Designing a Minibinder for Ribosomal Protein uS5

The binder covers a helical stretch near the C-terminus of bacterial small ribosomal subunit protein uS5, together with the loops beside it. This surface mixes nonpolar side chains with charged ones and exposed backbone.

Target sequence: MAQEQGQGQGGGRDQGRGGNRDNRDGGNRGGRDGQRRDGGNDNQRDDNLQDRVVNIARVAKVVKGGRRFSFSALVVVGDGKDMVGFGLGKANEVPDAIRKGGEQAKKDMIKVRKVGNTIPYEVVGRYGSAKVLMYPAKQGKGIIAGGAVRIIAELAGIHDIVCKVHGTRNHQNVVRAVIDGLKQLESIEDYARNLGKEAVDVLQSRH

Starting binder, with three helices and 69 residues: MSKKLRRLYRRFLKEKKKGKATKEFAMELLKQMAKELDEFYEFYKEIGTEEQVKRIKELRDMFKKLVNQ

Here is the predicted structure of the unmutated complex.
């Protein structure tokens, strides 16, 4: 049964399949008022994430009888606070490509360290021929950056930053370069604290 | 953090793991960190939250005390 228009939510079901024990049809739930039902929220990973599409590209394949198309979607995901990731989804239809890209982005998120609304110090991110220079900026300066870079900054909760892109303008390479740069940012406080502990251990040793 | 500090710290940790890190090396590391914390403190004063400024100042002061002993 080829059903692109199966039942609405399709009945997470038993479409042509035998029932499952995990598909309890009894109206009884575990005695708690947890608002849990069969089916649960196993597919709901994180309600605090936002996603943005950076780019959609159509990919052509030459086949006998003409051209076939698929789509790639470059998706950035973030919590607007300090977590951001990206993914590249490919599918025969744009919505599926976007969904796949978002799923991939959620698997590989990084935490971005900040001071106030900006990054703690200058960094350079690189990927391929892409080179992205990122500079801290005063509160209120805003995001001085082009499309893909701006989207990443917004989703990471960076409100003030200056970015310069050199080399390729390829969206995927630029996104990867930005992420490379943001990964390099470290919590100065944690770094100093750990360094101090390690050094003091040696200073207080009997050796 | 500067490349210099990161290289010093990596080398220090490697030597410490071998039981070879000297007190002189530990002090060199503390002095470099103290220098960079002064620079970060000035930056934090301009753009950090009040809590961030407080924390970086406490760290800067702690490292200055350690270096001056």
């Amino acid at each position: 049964m080829a059903q692109e228009q199966g039942q609405g939510q399709g009945g997470g079901r038993d479409q042509g399949r035998g029932g499952n024990r995990d598909n309890r049809d009894g109206g009884n739930r575990g005695g708690r008022d947890g608002q849990r039902r069969d089916g649960g929220n196993d597919n709901q990973r994180d309600d605090n994430l936002q996603d943005r599409v950076v780019n959609i590209a159509r990919v052509a394949k030459v086949v006998k009888g003409g051209r076939r198309f698929s789509f790639s979607a470059l998706v950035v995901v973030g919590d607007g606070k300090d977590m951001v990731g990206f993914g590249l989804g490919k599918a025969n239809e744009v919505p599926d490509a976007i969904r796949k890209g978002g799923e991939q982005a959620k698997k590989d998120m990084i935490k971005v360290r900040k001071v106030g609304n900006t990054i703690p110090y200058e960094v350079v991110g690189r990927y391929g021929s892409a080179k992205v220079l990122m500079y801290p900026a005063k509160q209120g300066k805003g995001i001085i950056a082009g499309g893909a870079v701006r989207i990443i900054a917004e989703l990471a909760g960076i409100h003030d930053i200056v970015c310069k892109v050199h080399g390729t303008r390829n969206h995927q390479n630029v996104v990867r370069a930005v992420i490379d740069g943001l990964k390099q940012l470290e919590s100065i406080e944690d770094y100093a604290r750990n360094l101090g502990k390690e050094a003091v251990d040696v200073l207080q040793s009997r050796h | 953090m500067s490349k210099k500090l990161r290289r010093l710290y990596r080398r220090f940790l490697k030597e410490k793991k071998k039981g070879k890190a000297t007190k002189e090396f530990a002090m060199e590391l503390l002095k470099q960190m103290a220098k960079e914390l002064d620079e970060f403190y000035e930056f934090y004063k301009e753009i950090g939250t009040e809590e961030q400024v407080k924390r970086i100042k406490e760290l800067r002061d702690m490292f200055k005390k350690l270096v001056n002993q």

The binder's first two helices lie against target residues including Tyr191, Leu195, Ala199 and Val202. The end of the second helix reaches the target loops around Val115 and Pro120, and the third runs past target Glu189 and Ala192. Each trial makes one mutation in the parent sequence, the best design so far. All structures and effects on binding are computed, not measured.

The first trial examines K16R. Binder Lys16, in the first helix, forms salt bridges with target Glu198 and Asp201 and rests against Val202. Predicted binding is essentially unaffected, and lysine stays. Arginine keeps these contacts and adds a hydrogen bond to the Glu198 backbone, which suggests that either positive side chain serves this acidic patch.

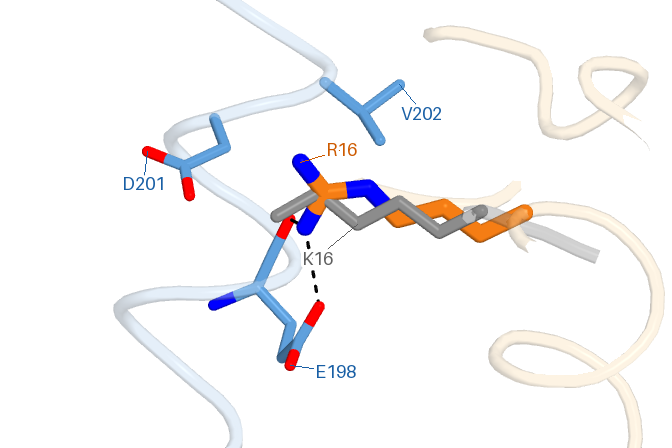
K16R beside target Glu198, Asp201 and Val202, with the old side chain gray, the new one orange and target residues blue. These views use one predicted model apiece and draw its polar contacts as dashes; the description keeps to bonds found in a majority of the models.

Met1, at the binder's N-terminus, touches target Ile188 and Tyr191. When M1Y is applied, binding is expected to weaken, so the mutation is dropped. Tyrosine keeps both contacts and hydrogen bonds to the Ile188 backbone, but binder Leu5, Phe40 and Phe43 each lose some packing. Making room for the ring may disturb the surrounding fit.

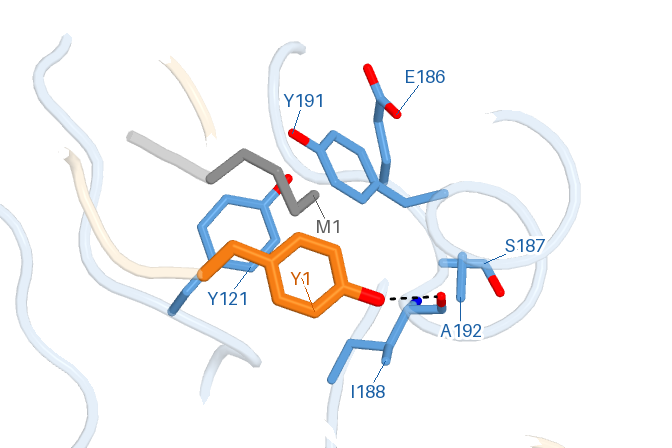
M1Y with target Tyr121, Ile188 and Tyr191.

Ala26, in the binder's second helix, sits against target Ala199, Val202 and Leu203. Were the binder to take on A26F, the predicted result would be little change in binding, so alanine remains. The ring keeps Ala199 but meets target Leu195 and Glu198 in place of the others. Packing also grows along the second helix and shrinks along the first, apparently an even trade.

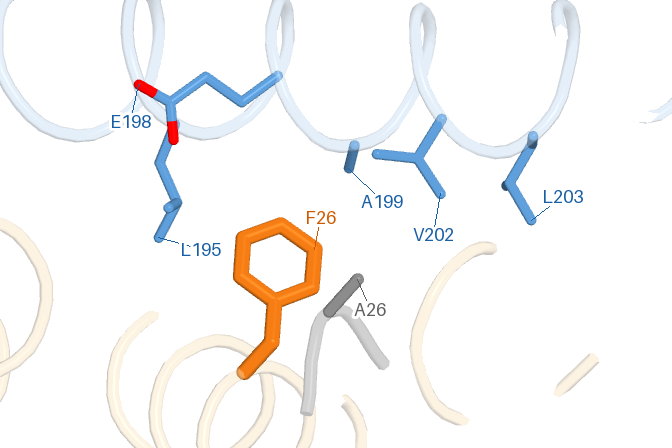
A26F with target Leu195, Glu198, Ala199, Val202 and Leu203.

Binder Lys23, early in the second helix, touches target Val202 and Leu203 and hydrogen bonds to the Ser205 backbone. Modelled binding under K23D is preserved, and the parent sequence stands. Aspartate retains only the Leu203 contact, so the lysine's charge and hydrogen bond probably contribute little.

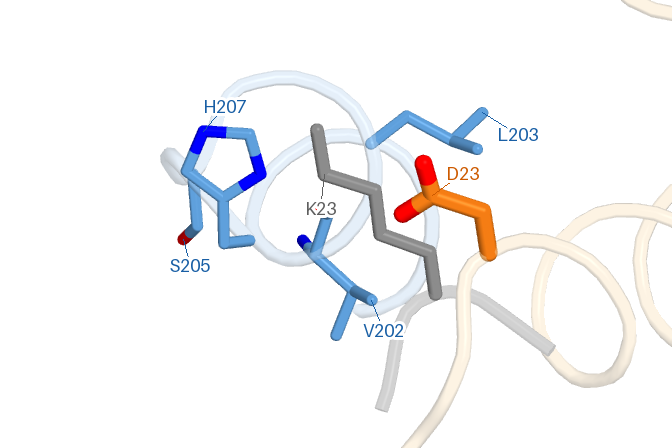
K23D with target Val202, Leu203, Ser205 and His207.

Leu59, in the binder's third helix, leans on target Glu189. If L59V is made, the binder is predicted to bind better, and the mutation enters the parent sequence. Valine touches target Arg193 as well as Glu189, and binder Ile56 now also reaches Glu189. The shorter side chain may let this helix settle more snugly against the target.

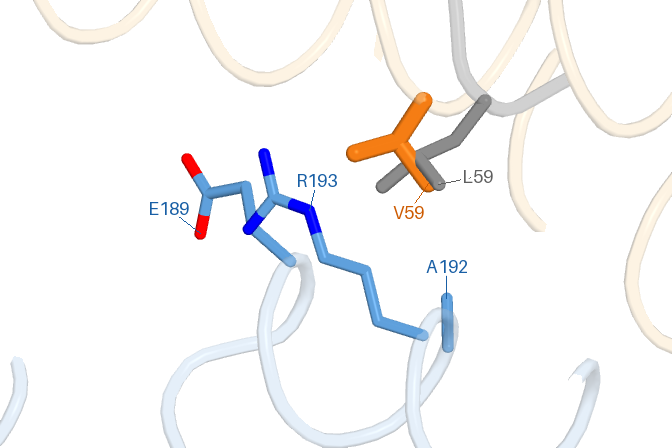
L59V with target Glu189, Ala192 and Arg193.

Binder Met33, midway along the second helix, lies against target Tyr191, Ala192 and Leu195. When it comes to M33D, computed binding gets worse, and methionine is kept. Aspartate touches only Leu195. The likely cost is twofold: nonpolar packing is lost, and a charge that prefers water is placed against a hydrophobic patch.

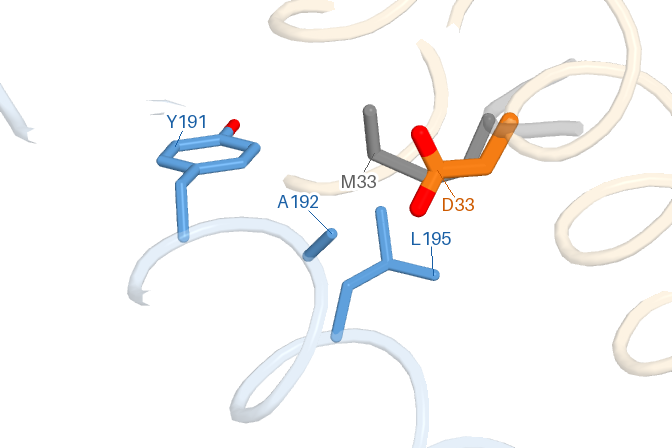
M33D with target Tyr191, Ala192 and Leu195.

The next trial examines Q52I. Binder Gln52, in the third helix, hydrogen bonds to the backbone of target loop residues Lys114 and Gly116. Predicted binding is diminished, and the mutation is discarded. Isoleucine rests against target Val115, but its side chain cannot form hydrogen bonds. This loop appears to need a polar partner for its backbone more than added packing.

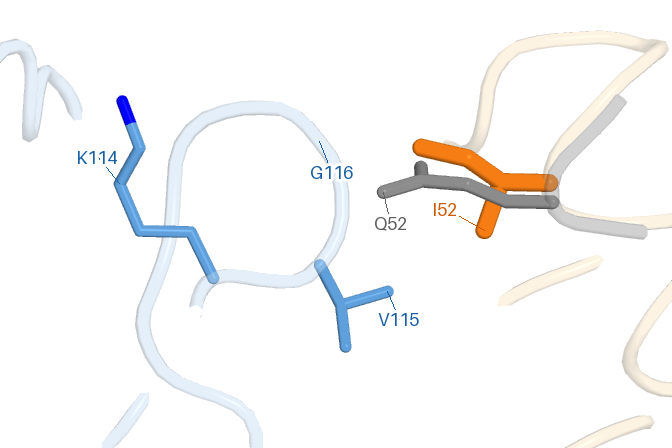
Q52I with target Lys114, Val115 and Gly116.

Leu29, in the binder's second helix, contacts target Leu195. When L29F is applied, modelled binding weakens, so leucine stays. Phenylalanine reaches no additional target residue, while binder Tyr9 loses target Glu198 and binder Met33 loses target Tyr191. The larger ring may crowd its neighbours, at a cost that new polar contacts elsewhere do not repay.

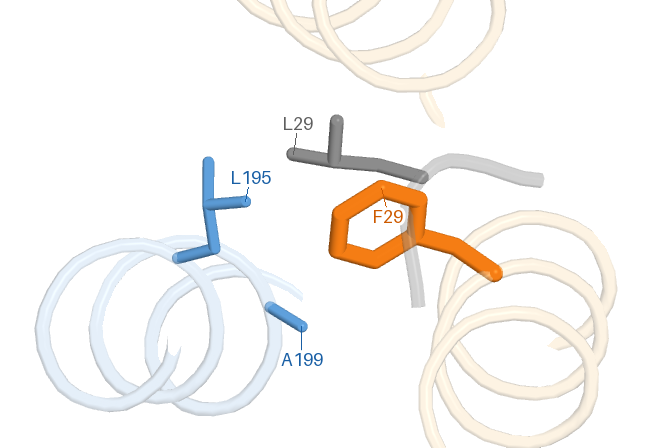
L29F with target Leu195 and Ala199.

Phe63, in the binder's third helix, covers target Ala192, Leu195 and Gly196. Were the binder to take on F63R, the expected result would be weaker binding, so the parent sequence is unchanged. Arginine hydrogen bonds to the Ala192 backbone but packs only against Gly196. A long, flexible, charged side chain seems a poor substitute for a ring on this uncharged patch.

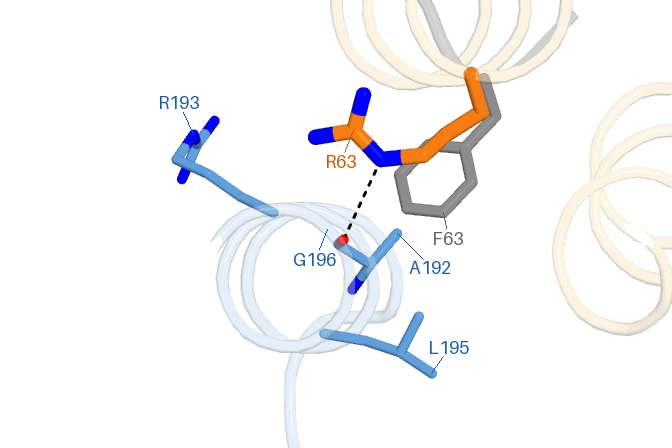
F63R with target Ala192, Arg193, Leu195 and Gly196.

Binder Glu46, late in the second helix, only grazes target Lys138. Predicted binding under E46Q is preserved, and glutamate remains. Glutamine makes no lasting contact with the target, consistent with a peripheral position whose charge matters little.

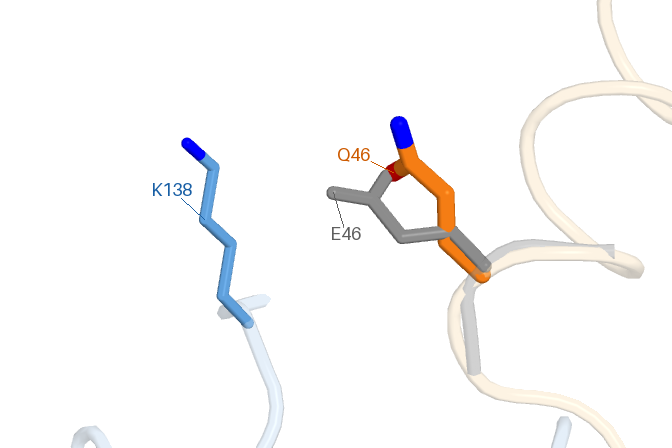
E46Q with target Lys138.

Ile56, in the binder's third helix, fits against target Ile188 and Glu189. If I56N is made, the binder is predicted to bind worse, and isoleucine is retained. Asparagine forms a hydrogen bond to Glu189 but gives up the packing against both residues. Nonpolar contact here appears to be worth more than the new bond.

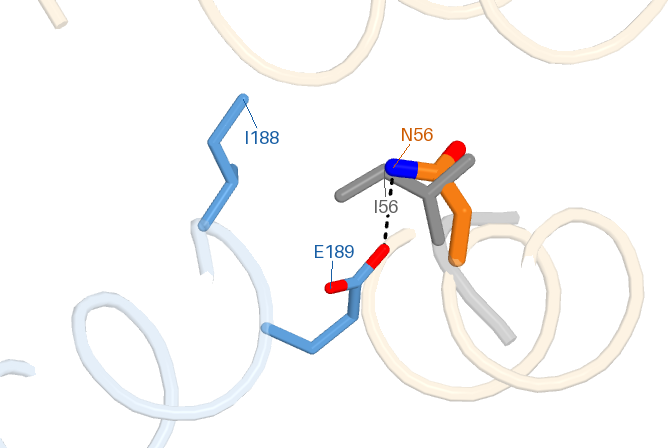
I56N with target Ile188 and Glu189.

Binder Leu30, in the second helix, touches target Ala199. With L30I, computed binding stays about where it was, and the mutation is not carried forward. Isoleucine makes the same contact, so the position seems to accept either branching pattern.

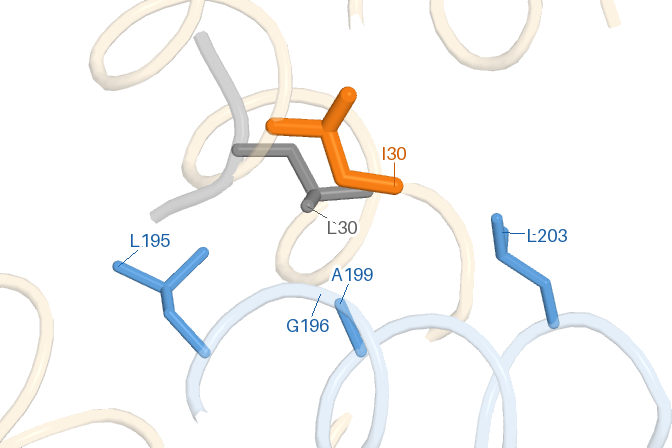
L30I with target Leu195, Gly196, Ala199 and Leu203.

Here F63H is examined, again replacing the binder ring that covers target Ala192, Leu195 and Gly196. Predicted binding is enhanced, and F63H joins L59V in the parent sequence. Histidine both packs against Ala192 and hydrogen bonds to its backbone. Binder Val59 also reaches Ala192, and binder Tyr44 gains packing and a hydrogen bond with target Glu189. Arginine produced the same backbone bond and Tyr44 contacts, so these alone cannot explain the gain. More likely, a compact polar ring supplies the bond while staying seated on Ala192.

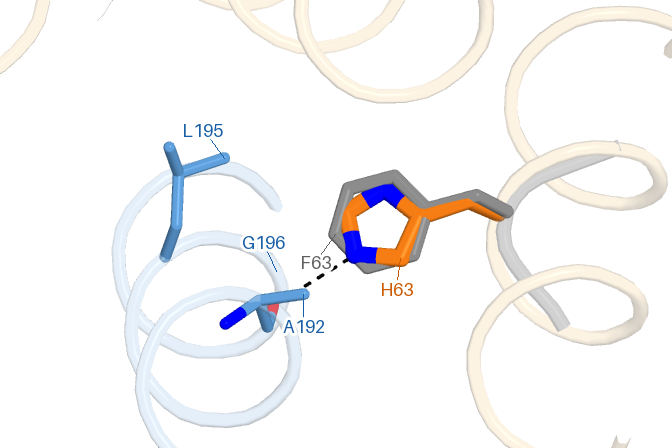
F63H with target Ala192, Leu195 and Gly196.

Phe40, in the binder's second helix, contacts target Tyr121 and Ile188. When F40Y is applied, binding is expected to remain much the same, so phenylalanine stays. Tyrosine keeps Ile188, loses Tyr121 and makes no hydrogen bond to the target. The Ile188 contact may be the more useful of the two.

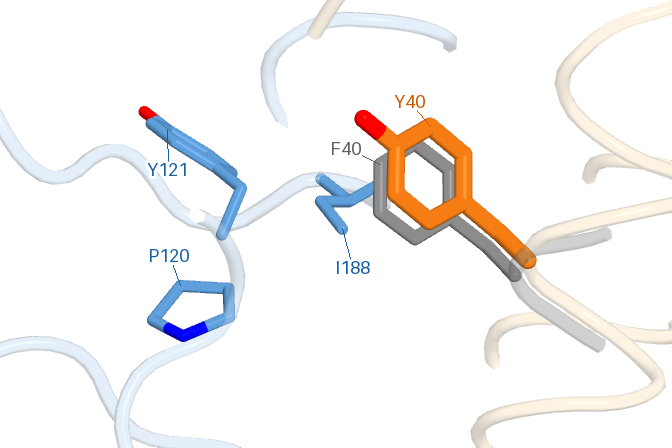
F40Y with target Pro120, Tyr121 and Ile188.

I56A shortens the binder side chain that lies against target Ile188 and Glu189. Were the binder to take it on, the predicted result would be a large loss of binding, and the mutation is rejected. Alanine has no stable contact with the target, and binder Phe43 and Tyr44 lose packing against target Pro120 and Glu189, respectively. Together with I56N, this suggests that nonpolar bulk at position 56 supports this part of the interface.

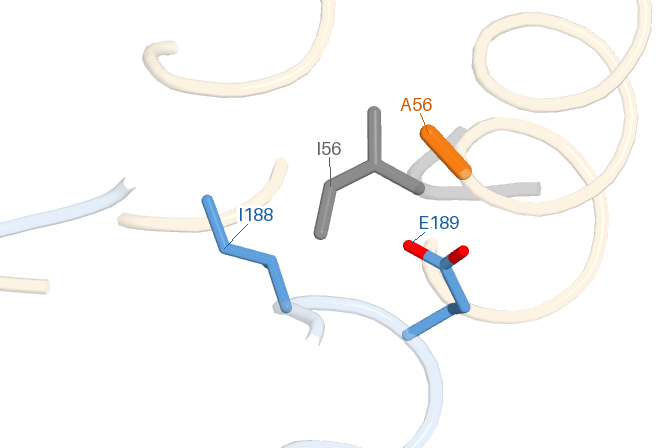
I56A with target Ile188 and Glu189.

Binder Ile47, at the end of the second helix, touches target Val115. Modelled binding under I47N is improved, and the mutation is adopted. Asparagine leaves Val115 and hydrogen bonds to the backbone of target Gln139, while binder Gln52 picks up packing against Val115. The binder probably benefits by engaging another loop while keeping Val115 covered.

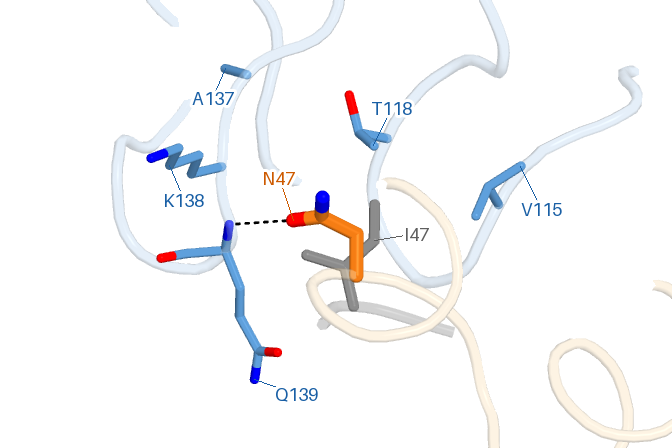
I47N with target Val115, Thr118, Ala137, Lys138 and Gln139.

The best design carries L59V/F63H/I47N. It is predicted to bind far better than the starting binder, and its interface is modelled with confidence.

Final sequence: MSKKLRRLYRRFLKEKKKGKATKEFAMELLKQMAKELDEFYEFYKENGTEEQVKRIKEVRDMHKKLVNQ

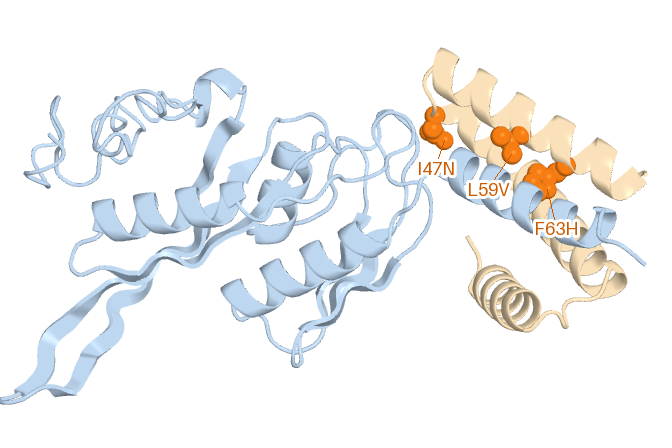
The whole final complex, with the target pale blue, the binder pale orange and the side chains changed by L59V/F63H/I47N as orange spheres.

Against this target, the predictions favor a nonpolar core with well-placed hydrogen bonds around it. Binder position 56 needs a substantial hydrophobic side chain against target Ile188 and Glu189. Binder Met33 and Leu29 suit the patch around target Leu195, and valine is preferred to leucine at position 59. The target backbone is best met by binder Gln52 at Lys114 and Gly116, Asn47 at Gln139, and His63 at Ala192. Either lysine or arginine at binder position 16 pairs with target Glu198 and Asp201, while positions 23, 26, 30, 40 and 46 tolerate the mutations tried.

The predictions disfavor shrinking position 56 or making it polar, placing aspartate at 33 or arginine at 63, removing the hydrogen bonding side chain at 52, and adding aromatic bulk at 1 or 29. A new hydrogen bond is not enough by itself, and appears to help only where the side chain also fits its surroundings.